# Variants of a Minibinder Against a SEL1-like Repeat Protein

The target is the SEL1-like repeat protein from Alphaproteobacteria.

Target sequence: MLKSIIRNSILSVGLFMTIGSLANASTHDMIPNIDDQKIVDFEYFERKQDRCLEAFSRSEFEVAFAICTPLAKIGFRDAQLVTGLLYAYGEGTDKNLQRAKIWLMEALKNGREDAAQALSEFGMD

Starting binder, the first parent: QENLLDELDEEIEDQLLEEFLEEFEEIRSSGSLSKEEFEEEMDEAFEEYQALVKENRERRRRRAAA

Modelled complex:
Amino acid sequence: MLKSIIRNSILSVGLFMTIGSLANASTHDMIPNIDDQKIVDFEYFERKQDRCLEAFSRSEFEVAFAICTPLAKIGFRDAQLVTGLLYAYGEGTDKNLQRAKIWLMEALKNGREDAAQALSEFGMD
Amino acid sequence: QENLLDELDEEIEDQLLEEFLEEFEEIRSSGSLSKEEFEEEMDEAFEEYQALVKENRERRRRRAAA
């Protein structure tokens, strides 16, 4: 169950770039008149998200929790999915299905449709 | 009320996230940070959050073991 969700999440991240209109919808054109602070913010958080997902994929769950949870709070949907899964399984943190539901619902709201499968598998929908 | 200590621990965890978000918004709204300054401030914010979460977990473990 966790292995399947983790595998699907990893494949979804990798296949996210190959999945049709959703990948198109999540990318945006760079605006020529972007101040440098917005560009720096984007690159920094892309690196942090990569570290969050990598730690999760390597089963380094305490590390994943520490990195992914603040990113989830900022609003990054991939981190919201991971954080919800960590609470649902009690990996890297104490198991907490109520918090797991909150984070998985946020990920779903923000376009991570595979969060719906996790919600269903834990009886949260 | 049954277990105020458990409720307090959950509130502490939530407060740590809220404090991180507030610090993130302050760093972002500064508007004049160089790349290096922004990354330093963000690294410090993440490191502080990570340390406080670890400390809170250690405290909870000590309480459960006592």
């Amino acid at each position: 169950m966790l292995k399947s969700i983790i595998r699907n999440s990893i494949l979804s991240v990798g296949l996210f770039m190959t999945i049709g209109s959703l990948a198109n919808a999540s990318t945006h054109d760079m605006i020529p008149n972007i101040d440098d602070q917005k560009i720096v913010d984007f690159e920094y958080f892309e690196r942090k998200q990569d570290r969050c997902l990598e730690a999760f994929s390597r089963s380094e769950f305490e590390v994943a929790f520490a990195i992914c949870t603040p990113l989830a709070k900022i609003g990054f949907r991939d981190a919201q999915l991971v954080t919800g899964l960590l609470y649902a399984y009690g990996e890297g943190t104490d198991k907490n299905l109520q918090r797991a539901k909150i984070w998985l619902m946020e990920a779903l709201k923000n376009g991570r449709e595979d969060a719906a499968q996790a919600l269903s598998e834990f009886g949260m929908d | 009320q049954e277990n105020l200590l458990d409720e307090l621990d959950e509130e502490i965890e939530d407060q740590l996230l809220e404090e991180f978000l507030e610090e993130f918004e302050e760093i972002r709204s500064s508007g004049s940070l160089s790349k290096e300054e922004f990354e330093e401030e963000m690294d410090e914010a993440f490191e502080e959050y990570q340390a406080l979460v670890k400390e809170n977990r250690e405290r909870r473990r000590r309480r459960a073991a006592a």

Every structure and outcome here is a structure prediction model's view of the interface, computed and not measured at the bench.

## 1. Position 43

Rank D to Y at binder position 43 against the parent: which is expected to bind the target more strongly?

Prediction: The parent, by a large margin, so it stays. In the parent, D43 sits on helix 2 and hydrogen-bonds to the target's Y44 through both its backbone and its side chain. The model finds no reliable placement for the variant, so Y43's own contacts are unknown. A likely reason is that Y gives up a small, charged side chain for a bulky ring at a spot already bonded to Y44.

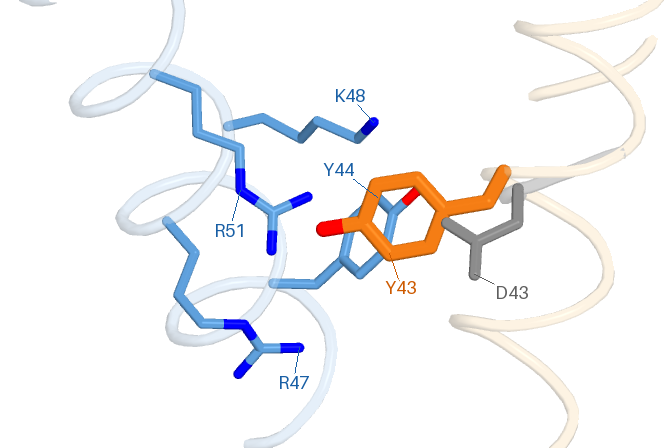
D to Y at position 43, laid onto the earlier pose, with the old side chain in gray, the new one in orange and target residues Y44, R47, K48 and R51 in blue. In every panel, a dashed line is a polar contact in that particular model; the text counts only contacts that most of the models share.

## 2. Position 28

After R to H at position 28, does the binder bind the target more or less avidly?

Prediction: Much less avidly, it seems, and the parent is unchanged. R28 lies near the end of helix 1, where it makes only slight contact with the target's D41. H usually carries less positive charge than R, which may weaken any attraction to D41. Yet so light a contact doesn't explain so large a predicted loss, and the variant has no dependable pose to consult.

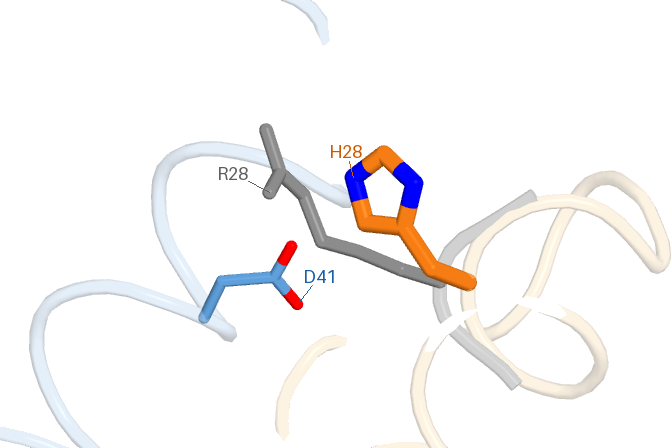
R to H at position 28, laid onto the earlier pose, with target residue D41.

## 3. Position 39

Would you keep the E to I variant at position 39 or drop it?

Prediction: Drop it; binding is expected to suffer plainly. E39, on helix 2, rests against the target's Y44 in the parent. I39 only grazes V40, Y44 and R47, and the whole pose shifts. On helix 1, D14 trades its salt bridge with R99 for one with K73, E10 gains salt bridges to both, and L17 and F20 lose contact with T69 and P70. Perhaps a greasy side chain suits this charged, polar edge poorly.

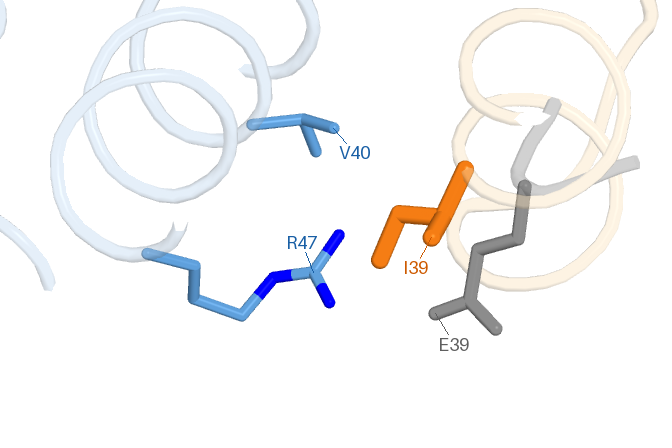
E to I at position 39, with the old binder laid onto the new pose, beside target residues V40 and R47.

## 4. Positions 13, 24 and 33

Rank E to P at position 13, F to V at 24 and L to H at 33, made together, against the parent: which is predicted to bind more strongly?

Prediction: The parent, plainly; none of the three is carried forward. F24, on helix 1, lies against the target's F45 and I74, whereas V24 just brushes F45. E13 and L33 had light contacts, and their replacements have none that last. R57 gains bonds around G92, T93 and D94, but F20 loses I74 and F46 loses F45 and P70. The smaller side chain at 24 may leave a gap, though the trial can't separate the three replacements.

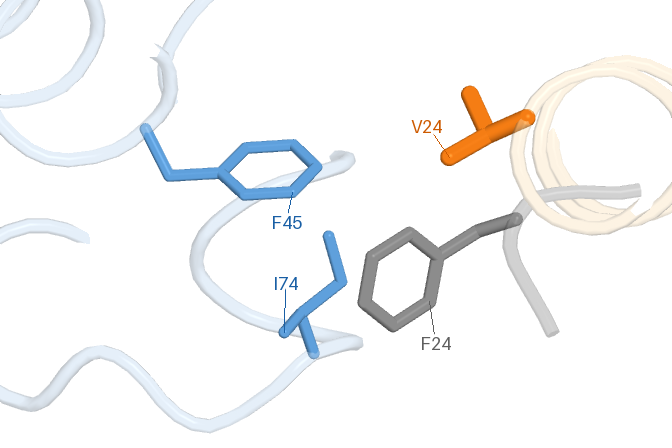
F to V at position 24, with target residues F45 and I74.

## 5. Positions 10, 14 and 28

After E to K at position 10, D to Y at 14 and R to F at 28, does the binder bind the target more or less avidly?

Prediction: Far less avidly, it seems, and the parent stands. All three positions are on helix 1. In the parent, D14 forms a salt bridge with the target's R99, E10 lies lightly against N96 and R99, and R28 touches D41. The variant's pose can't be trusted, so its contacts are unknown. Charge offers one inference: K10 puts a positive group near R99, and Y14 removes a negative one. The share due to each replacement is unresolved.

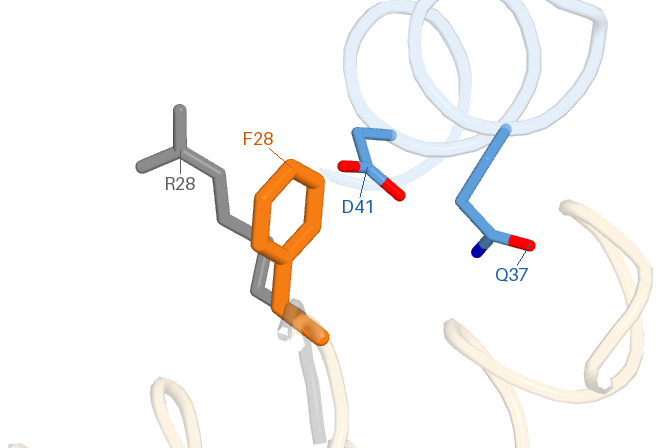
R to F at position 28, laid onto the earlier pose, with target residues Q37 and D41.

## 6. Positions 18, 38 and 46

Would you keep the variant with E to F at position 18, F to Q at 38 and F to V at 46, or drop it?

Prediction: Drop it; binding is expected to suffer badly. In the parent, E18 pairs with the target's K73, F38 covers V40, D41 and Y44, and F46 reaches Y44, F45, K48, P70 and L71. The model can't place the variant with confidence. Q38 is polar and V46 is small, so a loss of greasy surface is a reasonable guess, but the replacements came together and can't be ranked.

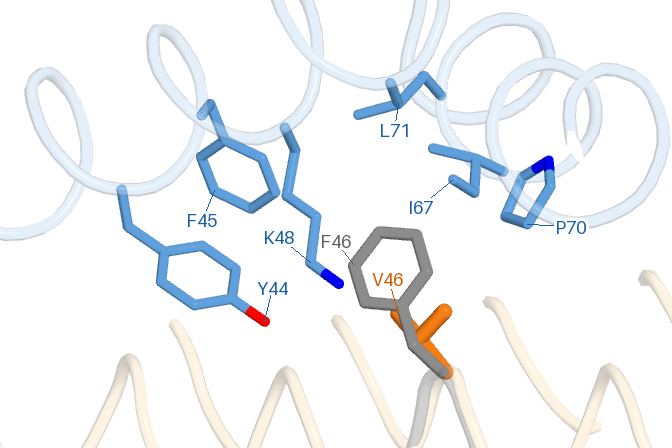
F to V at position 46, laid onto the earlier pose, with target residues Y44, F45, K48, I67, P70 and L71.

## 7. Position 49

Rank Y to L at position 49 against the parent: which is modelled as binding more strongly?

Prediction: The parent, by a wide margin, and it remains in place. Y49 sits on helix 2 against the target's P70. L is also greasy, so loss of greasiness alone is a poor explanation. Losing the aromatic ring beside P70 is a possible one. With no reliable pose for the variant, the contacts can't confirm it.

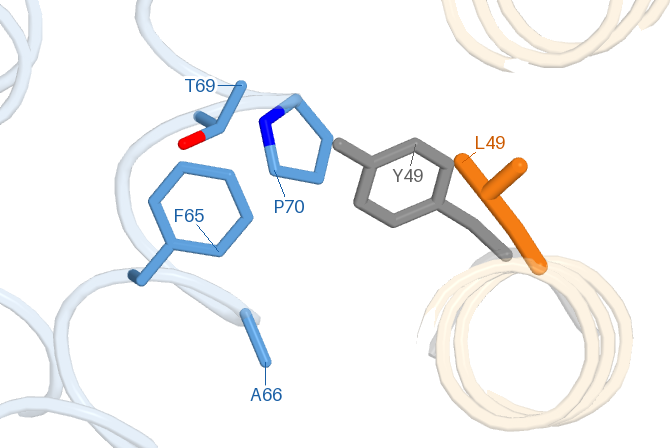
Y to L at position 49, laid onto the earlier pose, with target residues F65, A66, T69 and P70.

## 8. Position 57

After R to M at position 57, does the binder bind the target more or less avidly?

Prediction: More avidly, it seems, by a plain margin, and M57 is carried forward in a new parent. R57, on helix 2, uses its side chain to hydrogen-bond to the backbone of the target's G92. M57 gives that up and lies against T93 instead, while the binder's E13 gains a hydrogen bond to T93. The inference is that a flexible, uncharged side chain suits this spot better than a charged one.

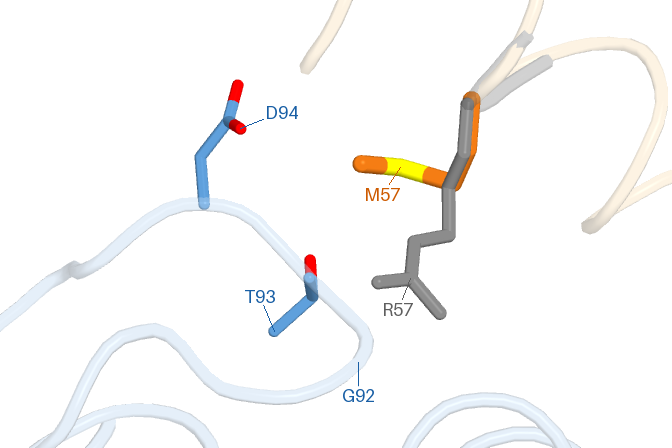
R to M at position 57, with the old binder laid onto the new pose, beside target residues G92, T93 and D94.

## 9. Positions 49, 50 and 54

Would you keep the variant with Y to H at position 49, Q to E at 50 and K to L at 54, or drop it?

Prediction: Keep it; binding is expected to improve plainly, and all three join the parent. On helix 2, H49 stays against the target's P70 but loses A66, and E50 holds the A66 contact that Q50 had. K54 had no lasting contact, while L54 now lies against E62. Nearby, V53 reaches A66 and M57 reaches E62. The added contact at 54 may help, but no single replacement can take the credit.

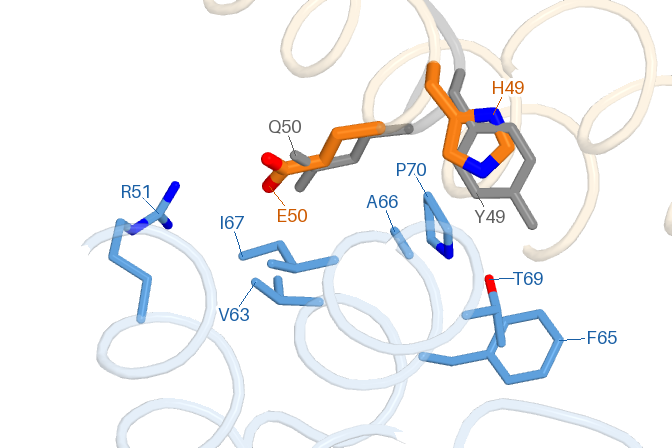
Y to H at position 49 and Q to E at position 50, with target residues R51, V63, F65, A66, I67, T69 and P70.

## 10. Positions 39, 49 and 50

Rank E to W at position 39, H to F at 49 and E to M at 50 against the parent: which is predicted to bind more strongly?

Prediction: The parent, by far, so it is kept. Its E39 touches the target's V40 and Y44 and forms a salt bridge with R47. W39 lies against E43, Y44 and R47 without that charge pairing. F49 keeps P70, and M50 keeps A66 and adds I67. Elsewhere, E13 loses its hydrogen bonds to Y87 and T93. The lost charge at 39 may matter, but the replacements are not separated.

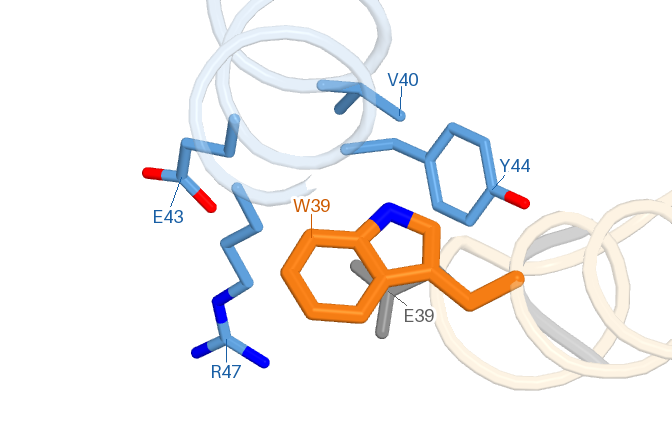
E to W at position 39, with the old binder laid onto the new pose, beside target residues V40, E43, Y44 and R47.

## 11. Positions 9, 39 and 61

After D to L at position 9, E to R at 39 and R to A at 61, does the binder bind the target more or less avidly?

Prediction: Less avidly, it seems, by a plain margin; the parent is unchanged. L9 removes a negative charge that sat near the target's D94, which might have been expected to help. R39 pairs with D41 and E43 but now sits close to R47, another positive charge. A61 loses the salt bridge R61 made with E62. These last two changes may outweigh the first, though the trial can't say which dominates.

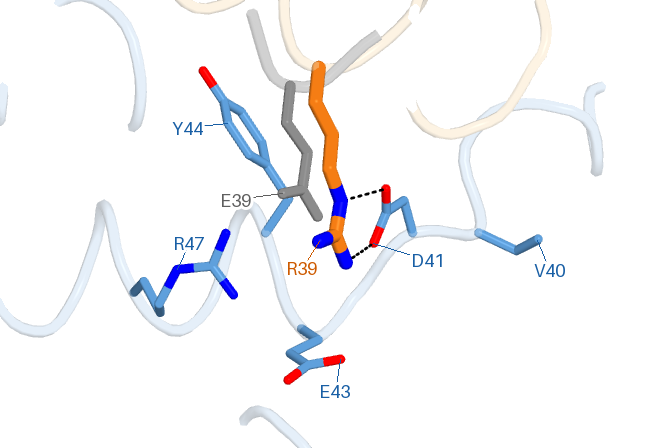
E to R at position 39, with target residues V40, D41, E43, Y44 and R47.

## 12. Positions 13, 38 and 50

Would you keep the variant with E to D at position 13, F to W at 38 and E to Q at 50, or drop it?

Prediction: Drop it; binding is expected to suffer plainly. E13, on helix 1, rests on the target's F65, hydrogen-bonds to Y87 and T93, and pairs with R99. D13 has the same charge on a shorter side chain and just grazes F65. W38 keeps D41 and F45 and adds Y44, while Q50 stays on A66. The shorter reach at 13 is a plausible cause, not an isolated one.

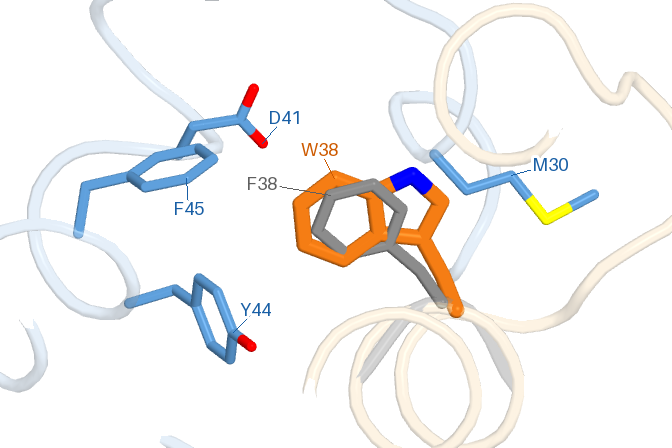
F to W at position 38, with the old binder laid onto the new pose, beside target residues M30, D41, Y44 and F45.

## 13. Position 13

Rank E to A at position 13 against the parent: which is expected to bind the target more strongly?

Prediction: The parent, plainly, and it stays. This variant tests position 13 alone. A13 keeps no lasting contact, so E13's links to the target's F65, Y87, T93 and R99 all go. M57 also loses T93, and E39 loses V40. A small, uncharged side chain can't replace E13's charge and hydrogen bonding, which probably explains the result.

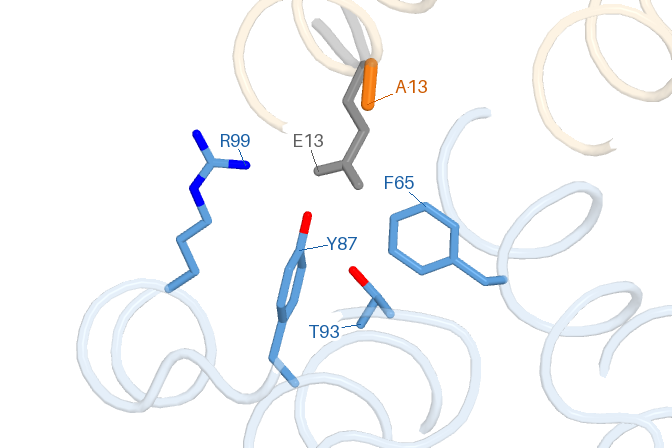
E to A at position 13, with target residues F65, Y87, T93 and R99.

## 14. Positions 10, 17 and 39

After E to M at position 10, L to A at 17 and E to M at 39, does the binder bind the target more or less avidly?

Prediction: Less avidly, it seems, by a plain margin, so nothing is carried forward. M10 swaps a hydrogen bond to the target's N96 for contact with R99. A17 keeps K73 but loses P70. M39 stays on Y44 but gives up V40 and the salt bridge with R47. Lost charge and lost greasy surface could both contribute; the trial doesn't divide them.

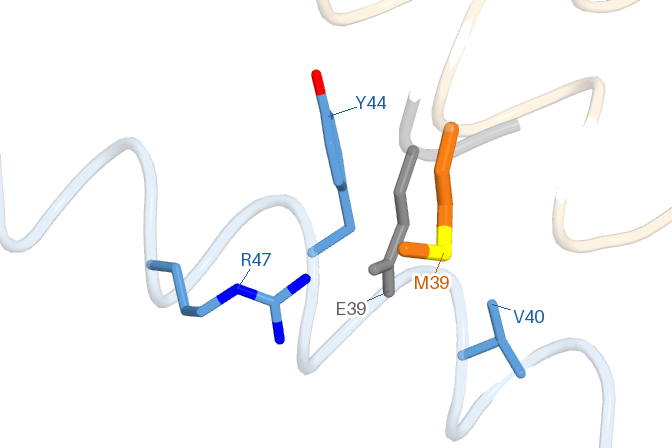
E to M at position 39, with target residues V40, Y44 and R47.

## 15. Positions 6, 21 and 60

Would you keep the variant with D to N at position 6, L to M at 21 and R to K at 60, or drop it?

Prediction: Keep it; binding is expected to improve plainly, and all three enter the parent. N6 removes a negative charge near the target's D94. M21, on helix 1, keeps K73 and adds I74. K60, on helix 2, preserves the salt bridge with D94. Less repulsion at D94 may help, but the gain belongs to the set.

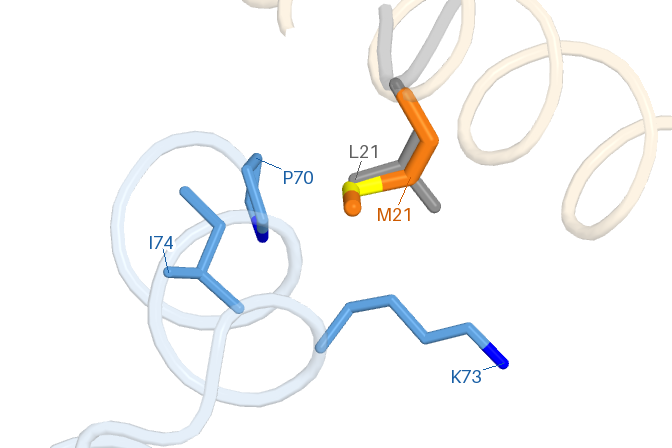
L to M at position 21, with target residues P70, K73 and I74.

## 16. Positions 8, 18 and 24

Rank L to K at position 8, E to D at 18 and F to Y at 24 against the parent: which is modelled as binding more strongly?

Prediction: Neither; they look equivalent, and the parent is retained. Positions 8 and 18 have no lasting target contact before or after. Y24 stays against the target's F45 and I74, just as F24 does. Y keeps the aromatic ring, which may be why the swap is tolerated.

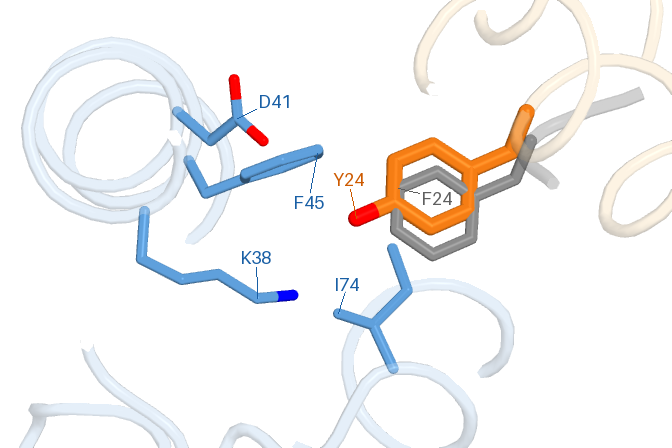
F to Y at position 24, with target residues K38, D41, F45 and I74.

## 17. Positions 20, 39 and 49

After F to L at position 20, E to D at 39 and H to Y at 49, does the binder bind the target more or less avidly?

Prediction: Far less avidly, it seems, and the parent holds. Locally little changes: L20 stays on the target's P70, Y49 stays on A66 and P70, and D39 keeps the salt bridge with R47 but loses Y44. The pose shifts, however, and E13 loses its bonds to Y87, T93 and R99. That loss may contribute, but the contacts don't show which replacement causes it.

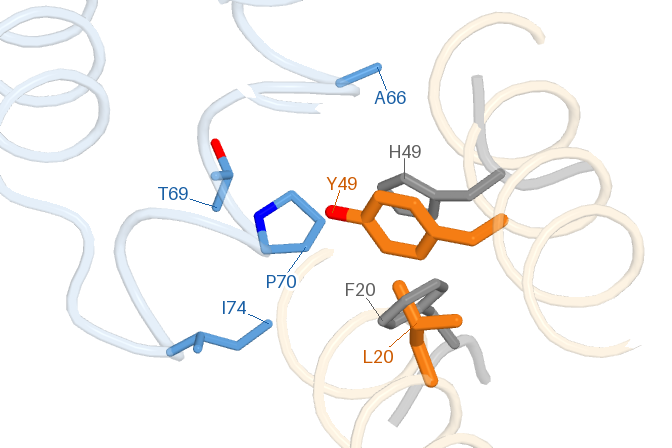
H to Y at position 49 and F to L at position 20, with target residues A66, T69, P70 and I74.

## 18. Positions 10, 46 and 50

Would you keep the variant with E to P at position 10, F to V at 46 and E to F at 50, or drop it?

Prediction: Drop it; binding is expected to suffer badly. P10 loses E10's contacts with the target's N96 and R99. V46 only skims Y44, where F46 covered Y44, F45, K48, P70 and L71. F50 keeps A66 and adds V63. The much smaller side chain at 46 is a likely contributor, though not an isolated one.

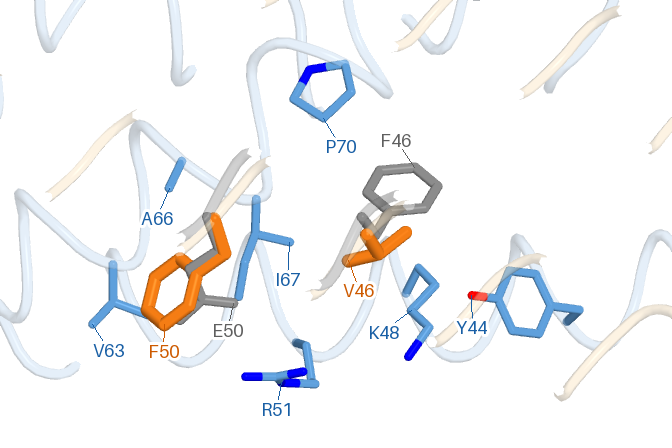
F to V at position 46 and E to F at position 50, with target residues Y44, K48, R51, V63, A66, I67 and P70.

## The design after the last trial

The overall best is the parent from trial 15. It carries M57, H49, E50, L54, N6, M21 and K60, and is predicted to bind far more strongly than the starting design.

Final binder: QENLLNELDEEIEDQLLEEFMEEFEEIRSSGSLSKEEFEEEMDEAFEEHEALVLENMERKRRRAAA

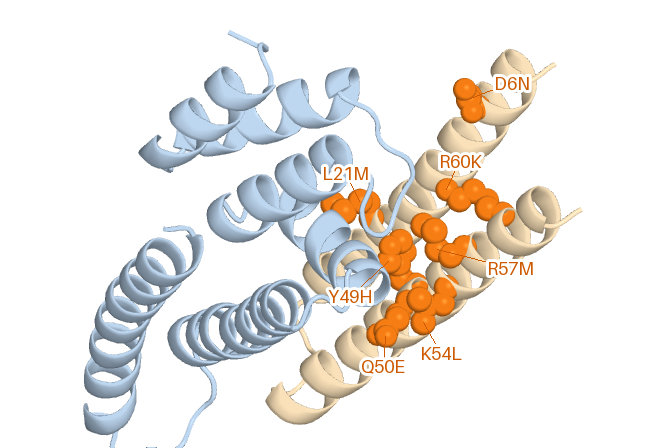
The whole final complex, with the target in pale blue, the binder in pale orange and the side chains that differ from the start as orange spheres.

## What this target wants from a binder

The predictions favor a greasy core flanked by well-placed charges. At the core, binder F46 spans the target's Y44, F45, K48, P70 and L71; both sets containing V46 fare far worse. F24 meets F45 and I74, where an aromatic appears to suit: Y sits in a set that breaks even, V in one that loses.

Negative side chains are favored at three places. E13 serves F65, Y87, T93 and R99, and A alone there is predicted to cost binding. D43 bonds to Y44, and Y alone is far worse. E39 faces Y44 and R47; I alone is worse, and W, R, M and D all appear in losing sets.

Position 57 favors M over R near T93. Position 49 is touchy: L alone fails badly, H belongs to a winning set, and F and Y belong to losing ones, so an aromatic ring by itself is no guarantee. Keep R28 too, although its slight contact with D41 doesn't explain why H is so costly.

Avoid trimming large greasy side chains at the core, stripping the negative charges that face R47 and R99, and trusting a replacement because its own contacts survive: a shift elsewhere can accompany a large predicted loss.